The target is dynein axonemal light chain 1 from Orbiculariae.

Target sequence: MGKGIAFKDGLKKWSEKTGENASEATVIKLNGWIPSIDKLDASLSTLTNCEKLSLSTNMIDKLTNLNTLSKVKILSVGRNNLKSLNGVEGISETLEELWASYNNIDKLKAAASLKNLRVLYLSNNNLKDVNELKHLAELPKLEDLVLKGCPIESTLGENYRSKVAEIIPHLKKLDGTSLISSEPAEEEEES

Starting nanobody, numbered sequentially along its chain: EVQLVESGGGVVQPGGSLRLSCAASGFNLSDYNMYWYRQAAGIERELIASIIDDDFIIYVDSVKGRFTISRDNSENTMYLQMNSLRAEDTGLYYCARRPRGSVSGRLGSLYWGQGTLVTVSS

Predicted structure:
Amino acid sequence: MGKGIAFKDGLKKWSEKTGENASEATVIKLNGWIPSIDKLDASLSTLTNCEKLSLSTNMIDKLTNLNTLSKVKILSVGRNNLKSLNGVEGISETLEELWASYNNIDKLKAAASLKNLRVLYLSNNNLKDVNELKHLAELPKLEDLVLKGCPIESTLGENYRSKVAEIIPHLKKLDGTSLISSEPAEEEEES
Amino acid sequence: EVQLVESGGGVVQPGGSLRLSCAASGFNLSDYNMYWYRQAAGIERELIASIIDDDFIIYVDSVKGRFTISRDNSENTMYLQMNSLRAEDTGLYYCARRPRGSVSGRLGSLYWGQGTLVTVSS
């Protein structure tokens, strides 16, 4: 019952509004589209030079046809209707950043394929099970993770930050705050 | 003095097995979270297995079912049993440690061993 349009139609309107050719553009922003994009399709194959694709604030519920995005490094799909990351495997060779906050994602197995991933934003999703973090431990380049607002944060309580850091020992930042602090406990120099 | 010394690497044919050791000195291995990483030439180190606390063991998918991490507290040594070895398993294997429990506003760096070379060639 989508009340949106297919990616093909959004892309056509984007080309009309920007005057840009989809096959030449390195950055394509379709975030907050009106009417909202509610499905992806084979027209993604025309984005042969795209390095950043923004589809945030739409109505997308499945990540299909991503395997044709041969140069994409940043995919922004925040504030959509995603229940999983299935399909992101198609861009595993190039993807460095995945911005997927404010969806309904509860499993991370698909993300384990993203061996070049450095940044993963998943705030306000449905992640609850600490065992799902094992999939992120497989990501050797993962440095910056956001999980704030997921049930796993409240489930782990005061142990949240330490448990994430233990499972993903190479992680550098969680929820915008560094995990790798070389700073000693603050010394008060007010005498 | 704190030391981690890996041993047991070598040359093996595909399908073979190796057992790596990580001998710890200067600390009790049982008080730490322990990790195995590997590094192929020209690639960043990757986590392959870990023991976190007494009961939370992680294996990455590429080694799950083939590799087994364990430790022997009486010998202060961690092991990695590697079975059904493949060419892709070739690399330098490191053990690492990090303290257990609360990190009071400080996350120290992993303390690394020097590595042991595993070569899987036909």

Every structure and outcome here is a computed prediction, and none is a measurement.

## Trial 1: Positions 98 and 99

What happens when the binder's CDR3 takes R to Y at position 98 and P to N at position 99? R98 hydrogen-bonds to the target backbone at A165 and P169, while P99 grazes target E166.

Result: A large predicted loss, so the start remains the working design. The binder shifts, Y98 rests against target E166, and N99 brushes target A185 and E188. Losing R98's hydrogen bonds may matter, as may losing proline's stiffness.

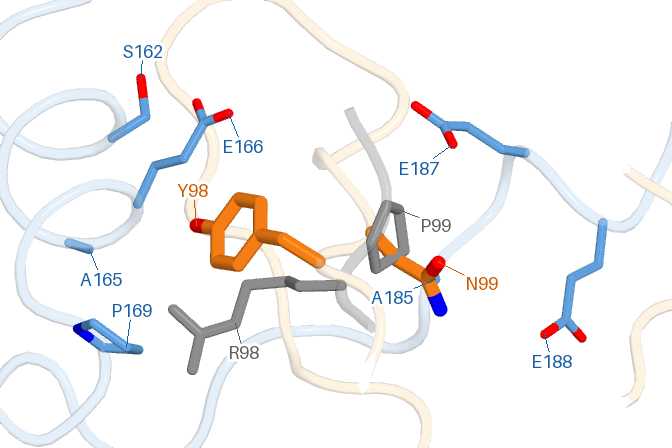
The swaps to Y98 and N99 near target A165, E166 and P169, with old side chains gray, new ones orange and target residues blue. Only one of the repeated predictions is pictured each time, with dashes for its possible hydrogen bonds; the text follows the consensus of the predictions, so the two can differ.

## Trial 2: Positions 53 and 101

How does D to G at position 53 fare alongside G to Y at position 101? In CDR2, D53 forms a salt bridge with target K163 but lies near the like-charged E166. In CDR3, G101 skims target S162 and E166.

Result: Predicted binding is about unchanged, and neither swap is kept. The pose shifts, and neither new residue holds a steady contact. Relief from repulsion may offset the lost salt bridge.

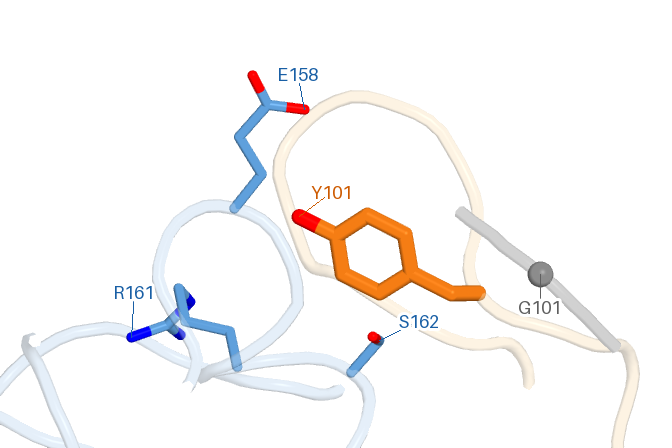
G to Y at position 101 near target E158, R161 and S162, with the old binder laid onto the new pose.

## Trial 3: Positions 35 and 110

What follows from Y to N at position 35 and L to F at position 110? Y35 in CDR1 hydrogen-bonds to the backbone of target E166, and both it and CDR3's L110 lie against target P169.

Result: The variant scores far below the working design and is dropped. It cannot be placed reliably on the target, so its contacts are unknown. Either swap could disturb the fit around P169.

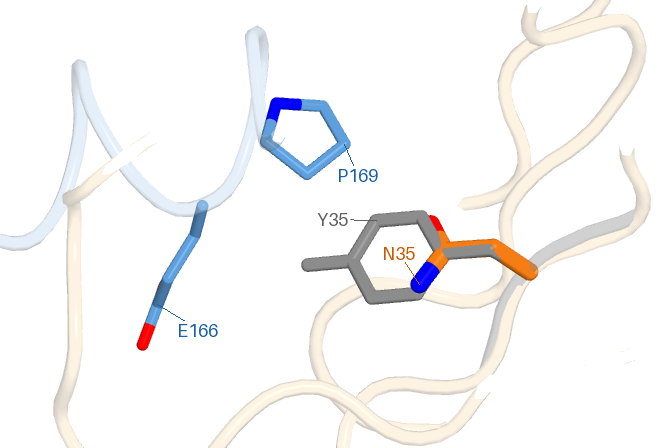
Y to N at position 35, laid onto the earlier pose beside target E166 and P169.

## Trial 4: Positions 35 and 58

What about Y to W at position 35 with I to G at position 58? Y35 engages target E166 and P169, while I58 in CDR2 nestles against target K134, A137 and I167.

Result: The pair is predicted to impair binding greatly and is discarded. In a shifted pose, W35 still meets P169 but lacks the hydrogen bond, and G58 has no steady contact. Both losses plausibly contribute.

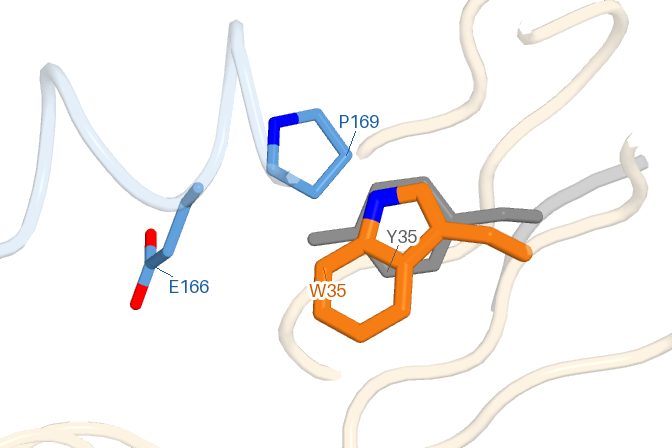
Y to W at position 35 beside target E166 and P169.

## Trial 5: Positions 35 and 107

How do Y to V at position 35 and L to G at position 107 compare? Y35 contacts target E166 and P169, and CDR3's L107 leans on target A165 and L179.

Result: The predicted loss is large, and the working design stands. No dependable pose emerges. Both side chains shrink, which probably removes useful packing.

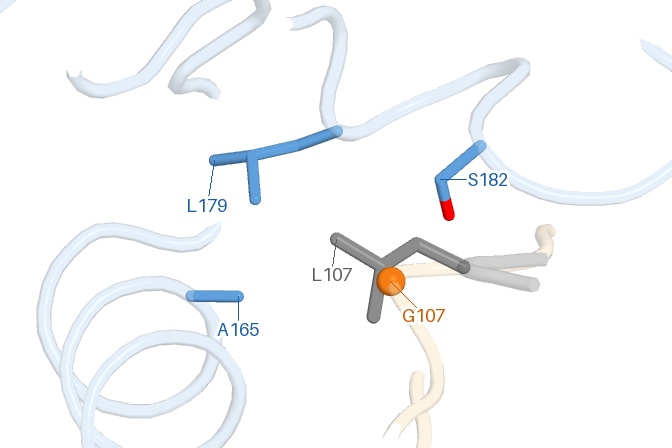
L to G at position 107 near target A165, L179 and S182.

## Trial 6: Positions 100 and 102

What do R to K at position 100 and S to K at position 102 do in CDR3? R100 only brushes target E166, and S102 has no lasting contact.

Result: A predicted gain, and both swaps enter the working design. K100 still brushes E166, while K102 lightly touches target S162 and E188. Extra positive charge may suit this acidic region, though such faint contacts explain little.

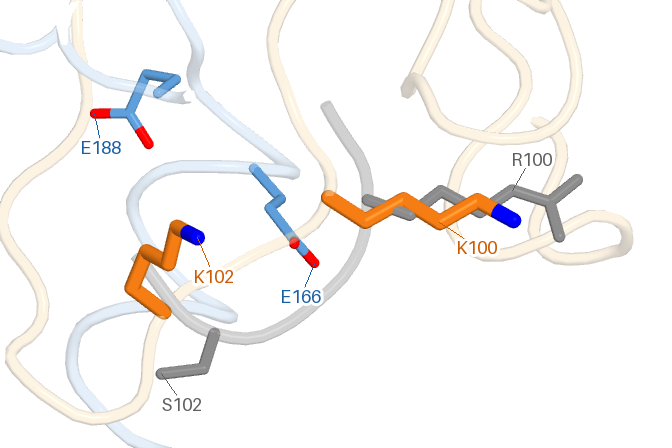
The swaps to K100 and K102 near target E166 and E188.

## Trial 7: Positions 33 and 107

What comes of N to F at position 33 and L to H at position 107? N33 in CDR1 hydrogen-bonds to target E166. L107 now rests on target A165 and makes backbone hydrogen bonds with target L179 and S181.

Result: This variant scores far below the working design and is set aside. Its pose is uncertain. Phenylalanine may crowd the interface, or histidine may replace leucine's nonpolar contact poorly.

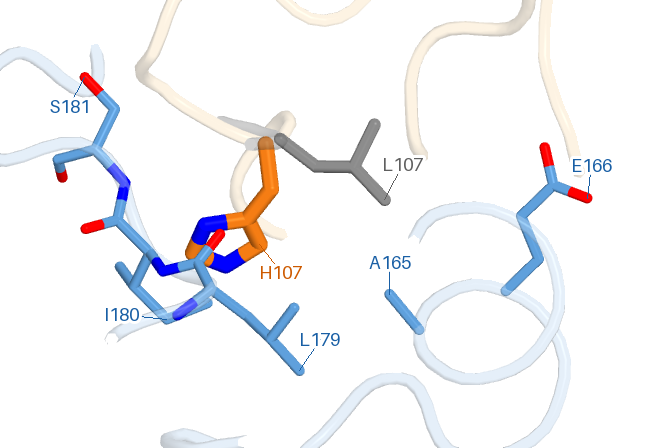
L to H at position 107, laid onto the earlier pose near target A165, L179 and S181.

## Trial 8: Positions 52 and 101

How does the binder respond to I to Y at position 52 and G to S at position 101? I52 in CDR2 sits against target E166 and I167, and G101's backbone now hydrogen-bonds to E166.

Result: The swaps are predicted to impair binding severely and are not kept. No trustworthy pose is found. Tyrosine may be too bulky at position 52, although serine could also alter the CDR3 backbone.

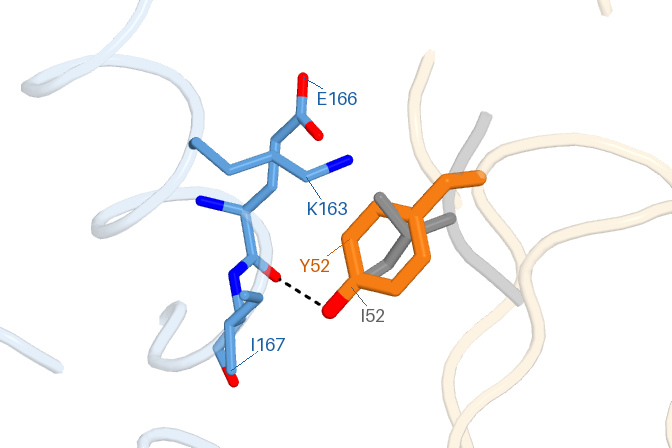
I to Y at position 52 near target K163, E166 and I167.

## Trial 9: Positions 56 and 58

What is the effect of F to L at position 56 and I to S at position 58? Both original CDR2 residues press against target K134 and I167.

Result: A predicted loss, leaving the working design as it is. L56 just reaches target K163, S58 grazes K134, and binder D61 loses its packing against target E138. The smaller side chains probably cover the nonpolar patch less well.

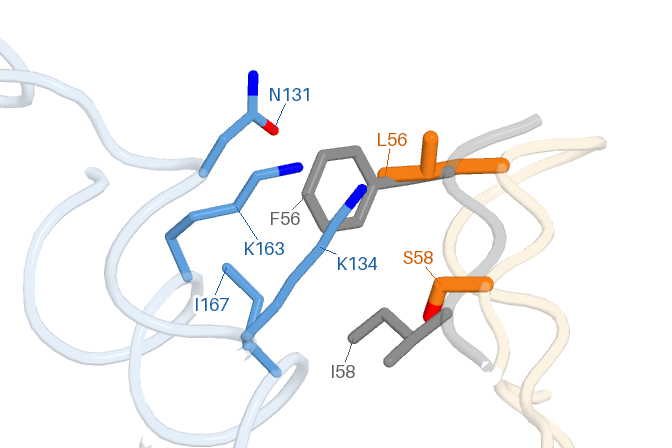
The swaps to L56 and S58 near target N131, K134, K163 and I167.

## Trial 10: Positions 35 and 58

What happens with Y to K at position 35 and I to E at position 58? Y35 meets target E166 and P169, and I58 meets target K134 and I167.

Result: The pair brings a large predicted loss and is rejected. Its placement is unresolved. Charged groups may be costly where uncharged ones packed, even with K134 as a possible partner for glutamate.

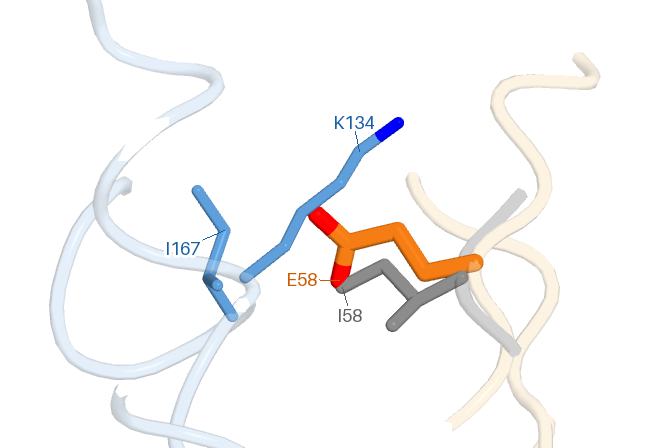
I to E at position 58, laid onto the earlier pose beside target K134 and I167.

## Trial 11: Position 57

What does I to Y at position 57 do? This CDR2 isoleucine makes only glancing contact with target K134.

Result: The variant scores about level with the working design, so I57 stays. Y57 hydrogen-bonds to K134 through its backbone, suggesting that the side chain matters little here.

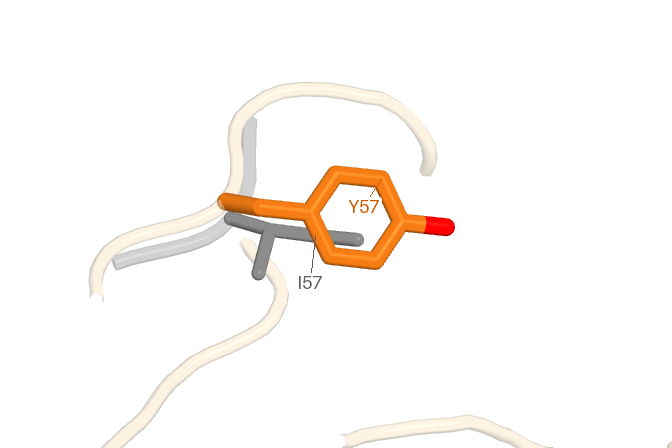
I to Y at position 57, with no target residue close enough to draw.

## Trial 12: Position 35

How does Y to M at position 35 fare alone? The tyrosine bonds to target E166's backbone and lies against target P169.

Result: This swap is predicted to impair binding sharply, and Y35 stays. No reliable pose is obtained. Tyrosine probably fits by combining a ring with a well-placed hydroxyl, a pairing that M, N, W, V and K all lack.

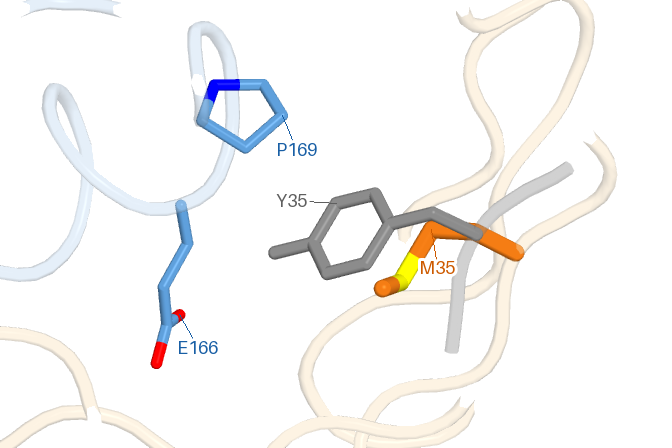
Y to M at position 35 beside target E166 and P169.

## Trial 13: Position 100

What follows from K to N at position 100? The lysine touches target E166 only lightly.

Result: It scores below the working design, which keeps K100. N100 makes the same faint contact, so contacts do not explain the difference. Lysine, like the earlier arginine, may offer longer-range attraction to the acidic surface.

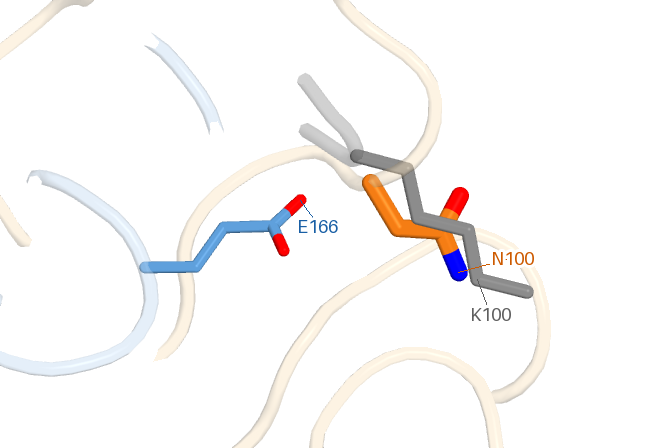
K to N at position 100 near target E166.

## Trial 14: Position 33

What about N to V at position 33? The asparagine hydrogen-bonds to target E166.

Result: The swap is predicted to improve binding and joins the working design. V33 packs against E166. Binder I57 gains a backbone hydrogen bond to target K134, and binder D53 no longer sits close to E166, though framework Y37 loses contact with target P169 and H170. Compact valine may fit a space too tight for phenylalanine.

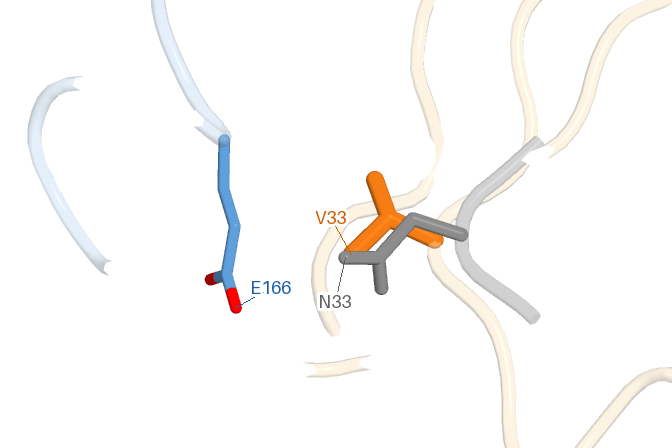
N to V at position 33 beside target E166.

## Trial 15: Positions 98 and 106

How do R to K at position 98 and R to G at position 106 affect CDR3? R98 hydrogen-bonds to the target backbone at A165 and P169, and R106 rests on target S181.

Result: A predicted gain, and both are carried forward. The pose shifts, K98 keeps the bond to A165, and G106 makes backbone-to-backbone hydrogen bonds with target P169 and L171. Binder F56 gains contact with target N131, and binder L107 with target H170. Glycine may let the loop settle closer, but neither swap is tested alone.

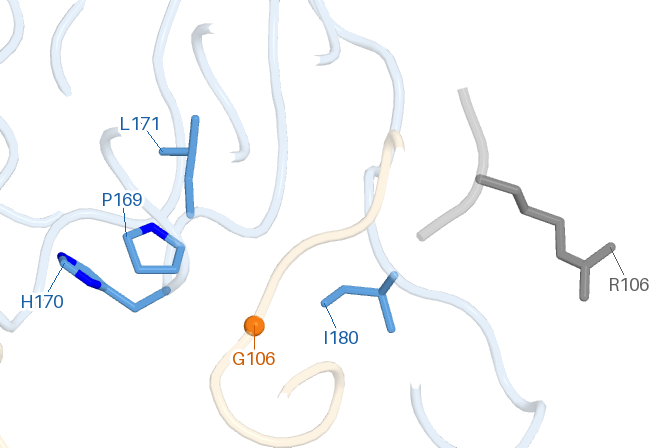
R to G at position 106 near target P169, H170, L171 and I180, with the old binder laid onto the new pose.

## What this target wants

The best design carries V33, K98, K100, K102 and G106, scores far above the start, and has a confidently predicted interface.

Final sequence: EVQLVESGGGVVQPGGSLRLSCAASGFNLSDYVMYWYRQAAGIERELIASIIDDDFIIYVDSVKGRFTISRDNSENTMYLQMNSLRAEDTGLYYCARKPKGKVSGGLGSLYWGQGTLVTVSS

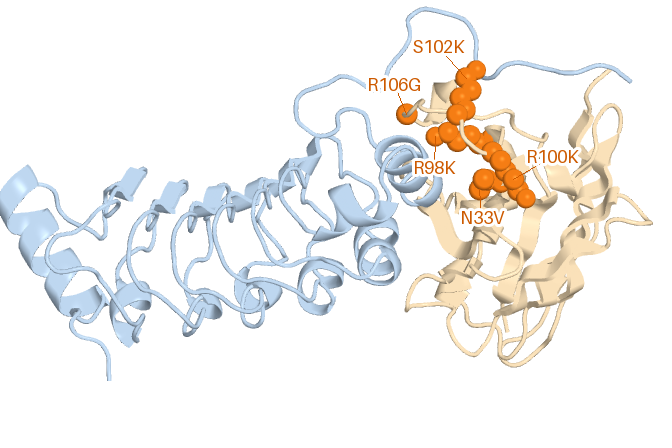
The final complex, with the target pale blue, the binder pale orange and side chains that differ from the start as orange spheres.

The predictions favor a close fit around target E166, I167 and P169. The clearest requirement is tyrosine at binder position 35, with compact valine favored at 33. Nonpolar I52, F56 and I58 cover target I167 and its surroundings, while L107 and L110 meet target H170 and P169, though the evidence for these five comes from paired swaps.

In CDR3, the predictions favor lysines at 98, 100 and 102, together with glycine at 106, whose backbone bonds directly to the target. Position 57 appears tolerant. They argue against replacing Y35 or removing the charge at 100 and, less certainly, against bulky rings at 33, 52 or 98 and tiny or polar residues at 58 or 107.